# Side-chain substitutions in a nanobody directed at ribonuclease VapC

The target is VapC, a ribonuclease that serves as the toxin in prokaryotic toxin-antitoxin systems. The site is a largely helical surface with adjoining loops, and the binder is a 112-residue nanobody. All structures and binding effects described here are model predictions, and experiments might show otherwise.

Target sequence: MRALLDVNVLIALLDAAHIHHRAAHHWLAQQSDGWATCPITVNGCLRILSQPGYPGALPIADIAGRLTDATDSRSHAFWPDSLDLLHNNSLDWTKVIGHRQITDVYLLALAVDHDGCFATFDRRIQHKVLHSAREEHLIMIPGR

Starting nanobody: EVQLVESGGGLVQAGGSLRLSCVASGITSPNAMMAWYRQPPGNERDWVATIWSGGPFYADSVKGRFTVSRDNAKNTLYLQMNSLEPEDTATYYCWDNYNHIWGQGTLVTVSS

Backbone model:
Amino acid sequence: MRALLDVNVLIALLDAAHIHHRAAHHWLAQQSDGWATCPITVNGCLRILSQPGYPGALPIADIAGRLTDATDSRSHAFWPDSLDLLHNNSLDWTKVIGHRQITDVYLLALAVDHDGCFATFDRRIQHKVLHSAREEHLIMIPGR
Amino acid sequence: EVQLVESGGGLVQAGGSLRLSCVASGITSPNAMMAWYRQPPGNERDWVATIWSGGPFYADSVKGRFTVSRDNAKNTLYLQMNSLEPEDTATYYCWDNYNHIWGQGTLVTVSS
């Protein structure tokens, strides 16, 4: 399955000092089925790495350049914002119990809609929040 | 079709140096994200270094000893390896992000 990378995976890929930097590079090179980004993950990566409080924060242009280089690949797909969670028949809102889960629910739904998976270092949701999702649609990348 | 060919491996004593080359045949981007990986005997491939527009990045185990560089005119990626240790013994692979392809590998053996 093509994997939509969570913001935390993109950050780890671009930041040499990140504890998961090695794991992100290793995973990217092993992912023969390809990977994806979307507007939420691109914007999130750019904003977090450029914020003044981020250790070793980078100029926005430098972050954009690195992300442009990584996404310039036949293995990469861009997935536009195409879902309306409020009118998604597969979503069980009763299983979304924390505000921090909302973005992850959207990213999982977007990945399932593309017959892909959602890959992250930090699993915050269960796949059962979506009736159309199976266990293989939500991937926890091993750190370090 | 793009192909990657590594060369420059061999037998070297601990503390020695080697320079690996990866020649790309076919169309590559001058800003392409490219990397070196290594596979020690009986182990998985492990990341060594990446080069892209933001500069090179290195694994902690090789930082300060290895240098990755690129000659876009020759479509060649280099890995300069200094202060080699027996733990650096591995088959070294070049990887190209754009085509998601690997080279055949070049064996480096570091004797104590």

On the target, one helical stretch presents H21, R22, H25, H26, L28 and A29, another presents R66, D69 and A70, and a loop runs from D72 to S75. Numbering is sequential along each chain and follows no antibody scheme. Each mutant is compared with the working design, the best one so far, from which it is made.

## 1. W95Y

The binder's W95, in CDR3, rests against target L28 and A29. Replacing it with tyrosine is predicted to impair binding greatly.

Y95 touches only A29. Elsewhere, binder T50 loses its hydrogen bond to target H25, and binder F57 leaves target H21. The smaller, more polar ring probably cannot cover this nonpolar patch as the indole does.

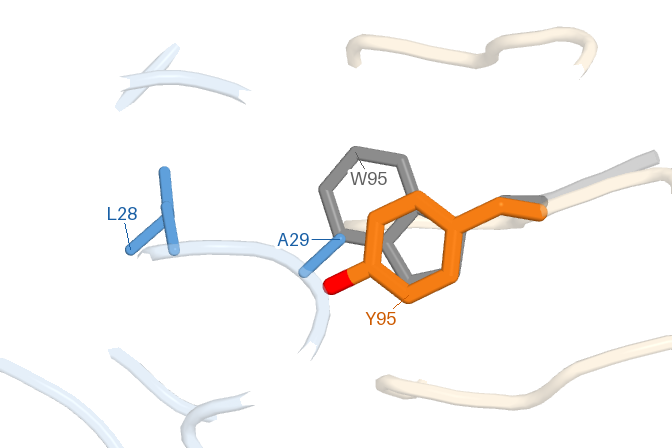
W95Y beside target L28 and A29, with the old side chain in gray, the new one in orange and the target's residues in blue. Throughout, dashed lines are the polar contacts of just the one model drawn; the discussion ignores those that don't recur across predictions.

## 2. N97L

In CDR3, N97 hydrogen-bonds to the backbone of target A70, while its own backbone bonds to target S73. The leucine mutant is far inferior by the score.

L97 lies against target L28 and A70 and makes backbone bonds to S73 and S75, but its side chain cannot hydrogen-bond. Binder S53 and H100 also lose backbone-mediated bonds. Added nonpolar contact seems a poor exchange for an amide that fastens the loop to the target's main chain.

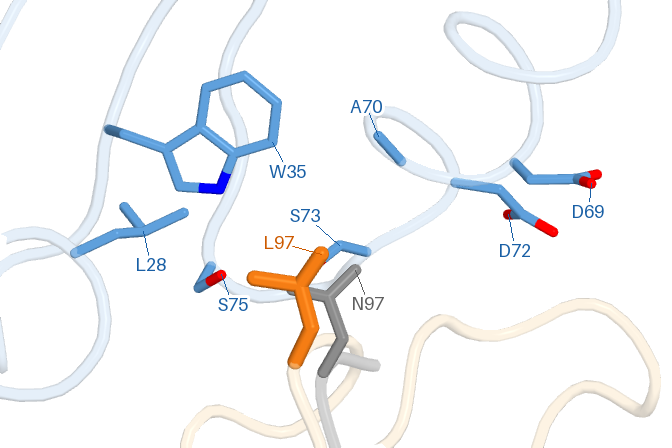
N97L among target L28, A70, S73 and S75.

## 3. W52L

The CDR2 residue W52 spreads across target L14, R66, D69 and A70. Leucine here is predicted to improve binding, and W52L enters the working design.

L52 contacts only R66, so the gain does not come from broader contact. Possibly the indole crowds this helix and a compact hydrophobic side chain fits more easily.

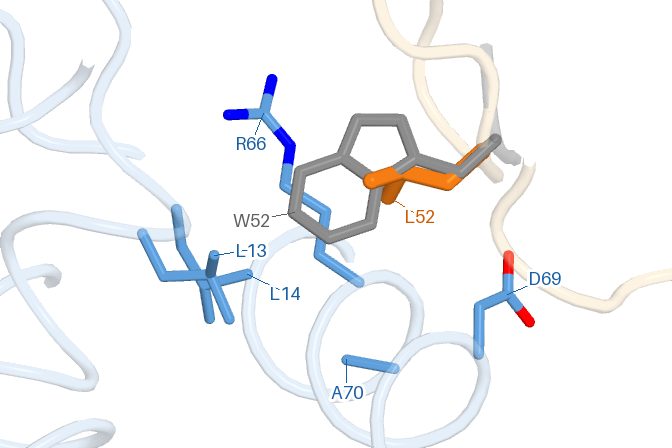
W52L with target L14, R66, D69 and A70.

## 4. L52E

The same position, where leucine leans on target R66, now receives glutamate. By the score, this mutant is inferior.

E52 forms a salt bridge with R66, and some packing appears nearby. However, binder S29 loses its hydrogen bond to target D72, and binder S53 its backbone bond to target D69. A carboxylate may be costly to shield from water here, particularly so near the acidic D69.

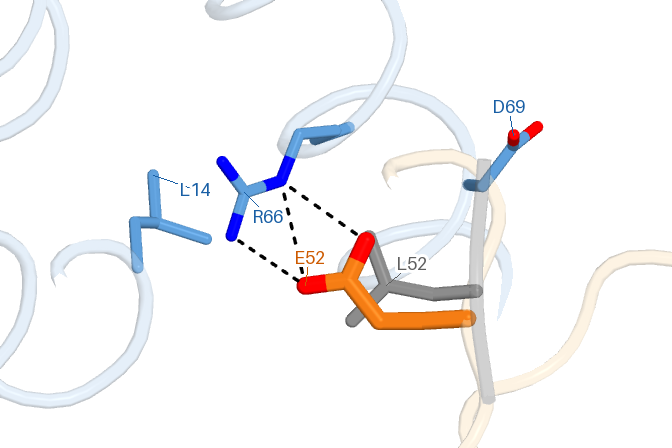
L52E near target L14, R66 and D69.

## 5. Y98D

Y98 of CDR3 lies along target D72 and R74 and pairs with R74 through a main-chain hydrogen bond. Aspartate is predicted to impair binding severely.

The model cannot place this mutant reliably, so its contacts are unknown. Removing the ring and bringing a negative charge near D72 could each contribute.

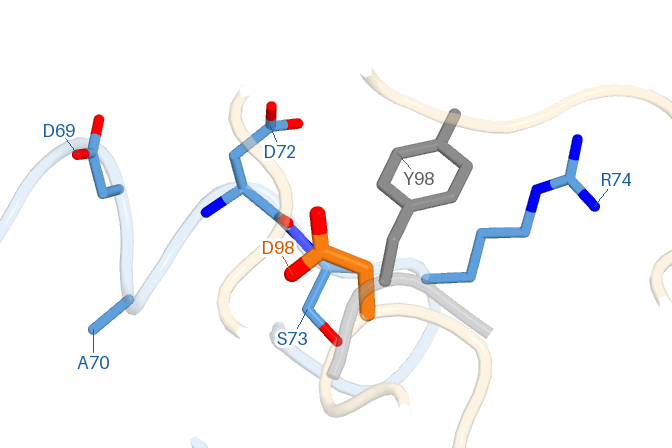
Y98D laid onto the earlier design's pose, beside target D72, S73 and R74.

## 6. T50I+G54N

In CDR2, T50 both touches and hydrogen-bonds to target H25, while G54 only grazes target R66. The double mutant proves far inferior by the score.

No dependable pose emerges. Isoleucine lacks the hydroxyl that engages H25, and asparagine may restrict a turn that glycine permits, but these effects cannot be separated.

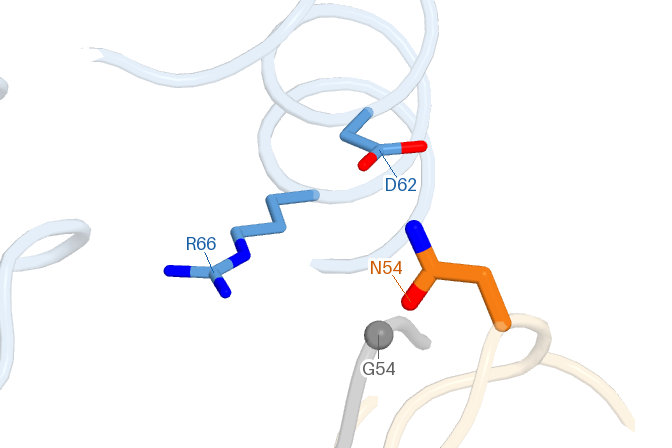
G54N near target D62 and R66.

## 7. I27F+N97I

I27 of CDR1 makes marginal contact with target R74, and N97 bonds to target A70 and S73. Together, the substitutions are predicted to impair binding greatly.

F27 remains peripheral. I97 touches A70 and keeps its backbone bond to S73, but the side-chain bond is gone, and binder H100 rearranges its contacts. The resemblance to N97L suggests that the missing amide matters, although I27F may contribute.

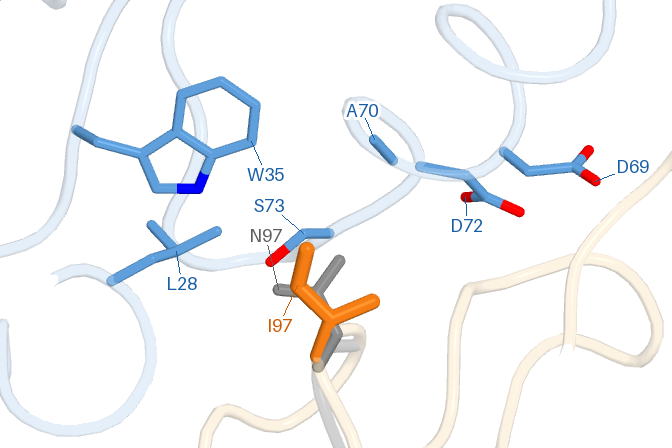
N97I among target L28, A70 and S73.

## 8. S29T+F57I

Binder S29, in CDR1, hydrogen-bonds to target D72, and F57, in CDR2, covers target L14, A16, H21 and R66. The mutant is about level by the score, and the working design stands.

The nanobody shifts on the target. T29 has no lasting contact, and I57 just brushes R66. Framework residues Y37 and R45 give up bonds to target H25 and H26, while Y37 gains one to target H21 and binder E44 pairs with target R22. These gains may offset the losses.

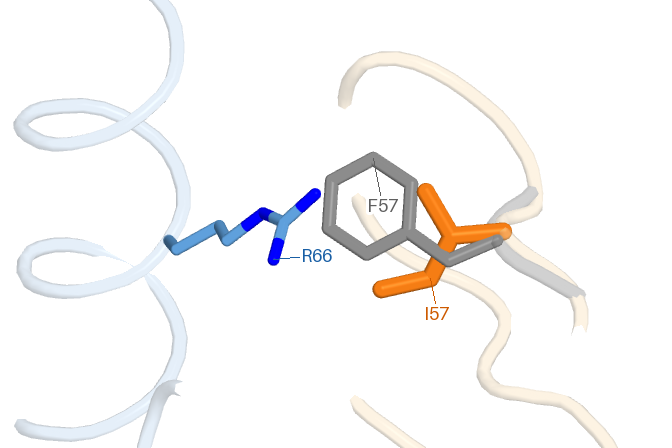
F57I near target R66, with the old binder laid onto the new pose.

## 9. Y98F

This substitution removes only the hydroxyl from the binder ring that lies against target D72 and R74. Predicted binding is essentially unchanged, and tyrosine stays.

F98 preserves the packing and the main-chain bond to R74, which suggests that the hydroxyl is dispensable.

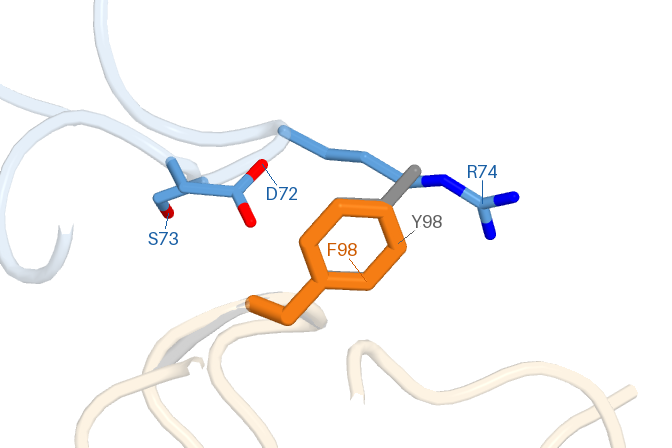
Y98F alongside target D72, S73 and R74.

## 10. Y98N

Asparagine next replaces the binder's tyrosine over target D72 and R74. The result is inferior by the score.

N98 bonds to the backbone of target R74 and S75 but no longer packs against the loop, and binder S29 loses its bond to target D72. Taken together, the variants at 98 suggest that an aromatic face is what counts, with a neutral amide less harmful than an acid.

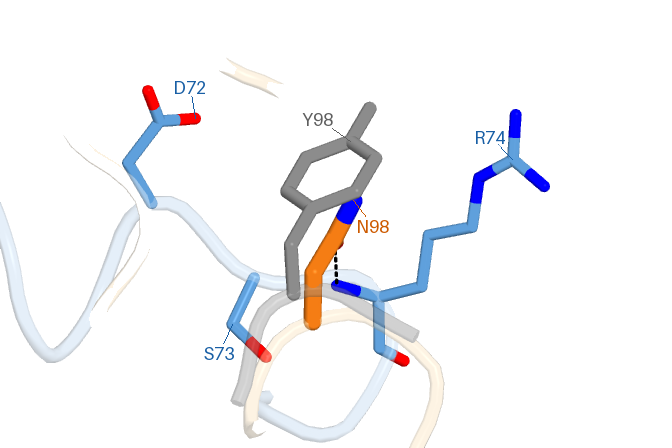
Y98N alongside target D72, S73 and R74.

## 11. I27T+T50Y

Binder I27 scarcely reaches target R74, whereas T50 hydrogen-bonds to target H25. Changing both is predicted to impair binding markedly.

T27 stays at the margin. Y50 lies against target H21 and H25 without the hydrogen bond, while binder W47 loses H25 and binder F57 loses L14 and H21. The large ring plausibly displaces its neighbours, though T50Y is never tested alone.

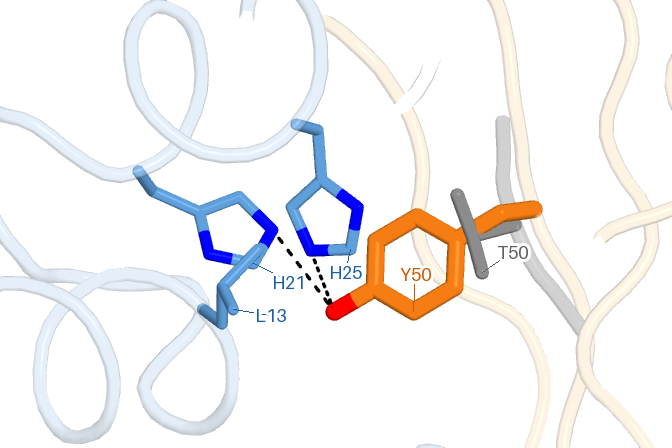
T50Y beside target H21 and H25.

## 12. F57D

The binder's F57 contacts target L14, A16, H21 and R66. With aspartate in its place, the mutant is superior by the score, and F57D joins W52L in the working design.

D57 still touches A16 and H21 and forms a salt bridge with R66. The backbones of binder S53 and G55 also gain bonds to R66. The acid may hold this arginine where CDR2 can engage it. Since L52E also pairs with R66 yet fares worse, the placement of the charge appears to matter.

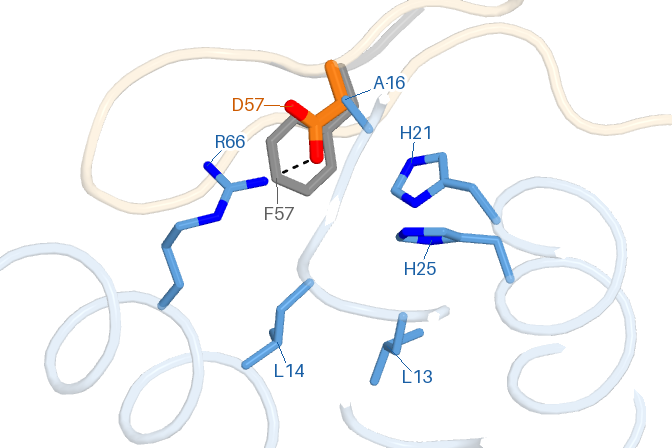
F57D among target L14, A16, H21 and R66.

## 13. N31R

N31 of CDR1 has only fleeting contact with target D69. Arginine leaves predicted binding about the same and is not retained.

R31 likewise only skims D69. An opposite charge nearby seems to offer little when no salt bridge forms.

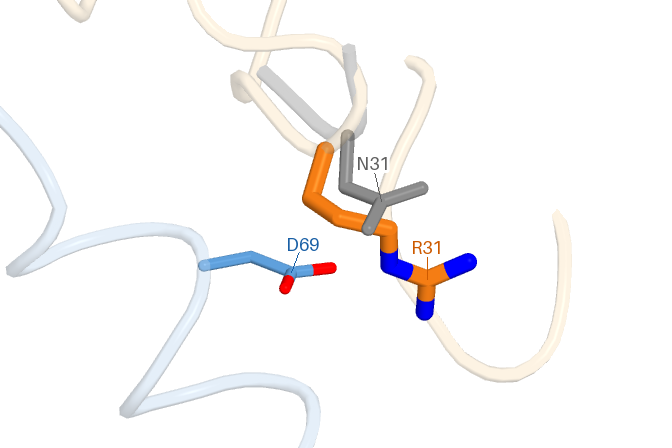
N31R near target D69.

## 14. N97R

Arginine replaces the binder asparagine that bonds to target A70 and S73. This mutant is inferior by the score, by a wide margin.

Its pose is too uncertain to interpret. Arginine can donate hydrogen bonds, so the position probably requires asparagine's short reach as well as its polarity, consistent with the leucine and isoleucine results.

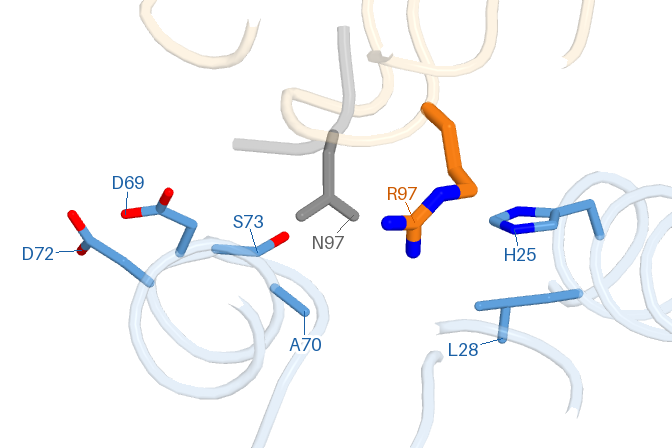
N97R with target L28, D69, A70 and S73.

## 15. A32G+G55R

Binder A32, in CDR1, has no persistent target contact, and G55, in CDR2, bonds through its backbone to target R66. The pair is predicted to improve binding, and both substitutions pass into the working design.

G32 lightly touches target D69, and R55 lies against R66 despite their like charges. Binder S29, N31 and M33 gain packing on target D72, D69 and H25, respectively. Meanwhile M33 leaves target A70, and binder L52 and S53 lose contacts with R66. Glycine may let CDR1 settle closer, and arginines can stack, but the contacts do not clearly explain the gain or assign it to either substitution.

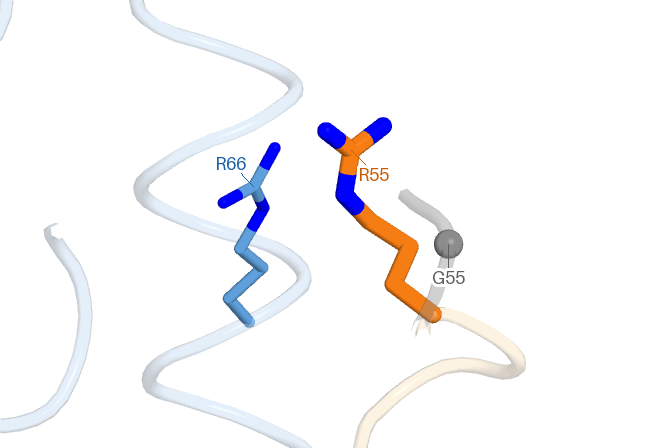
G55R beside target R66.

## 16. G32V+S53R

Binder G32 sits at the edge of target D69, to which binder S53 hydrogen-bonds. A large impairment of binding is predicted for this mutant.

R53 touches target G65 and forms a salt bridge with D69, while V32 makes no stable contact. Binder S29 loses target D72, and binder M33 moves from target H25 back to A70. Added bulk at either position may unseat CDR1, outweighing the new charge pair.

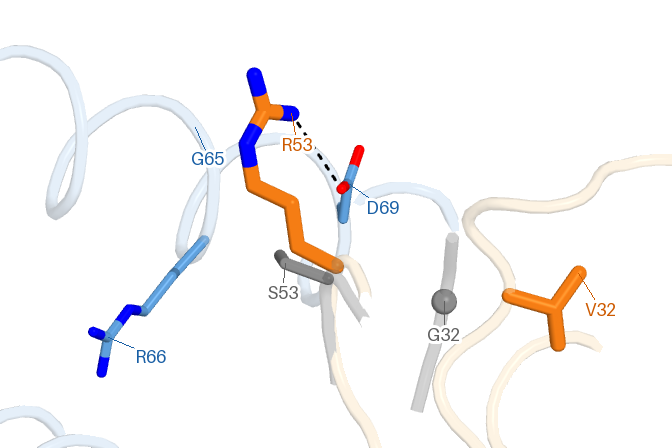
S53R and G32V near target G65, R66 and D69.

## The resulting design and the preferences of the site

The best design overall is A32G+W52L+G55R+F57D. It is far superior to the starting nanobody by the score, and its interface is predicted with confidence.

Final sequence: EVQLVESGGGLVQAGGSLRLSCVASGITSPNGMMAWYRQPPGNERDWVATILSGRPDYADSVKGRFTVSRDNAKNTLYLQMNSLEPEDTATYYCWDNYNHIWGQGTLVTVSS

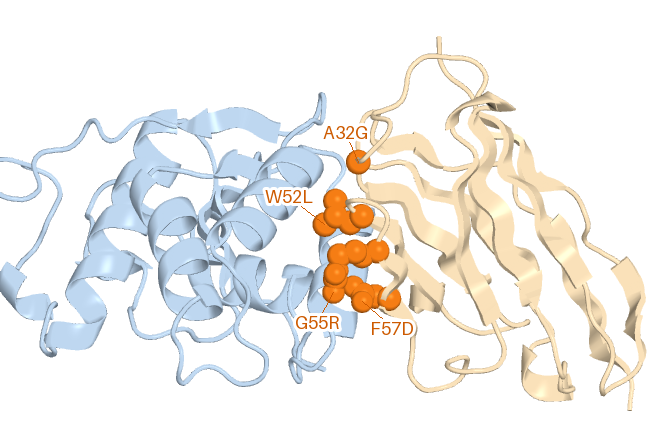
The whole final complex, with the target in pale blue, the binder in pale orange and the side chains that differ from the start as orange spheres.

The predictions favor keeping the CDR3 anchors: tryptophan at 95 over target L28 and A29, asparagine at 97 against the backbone of target A70, and an aromatic ring at 98 along target D72 to R74. Threonine at 50 appears suited to target H25, although it is only replaced in double mutants. Binder Y37, D46, W47, N99, H100 and W102 also contact the target in the final model, but their importance is untested.

Around target R66 and D69, the predictions favor leucine at binder position 52 and aspartate at 57, although the final model shows D57 against target H21 without its earlier salt bridge. Glycine at 32 and arginine at 55 are supported only as a pair. The changes to avoid are a smaller ring at 95, hydrophobic or long side chains at 97, loss of the ring at 98, an acid at 52, and joint enlargement of 32 and 53. On this surface, a new salt bridge or extra packing is not expected to repay the loss of well-placed hydrogen bonds.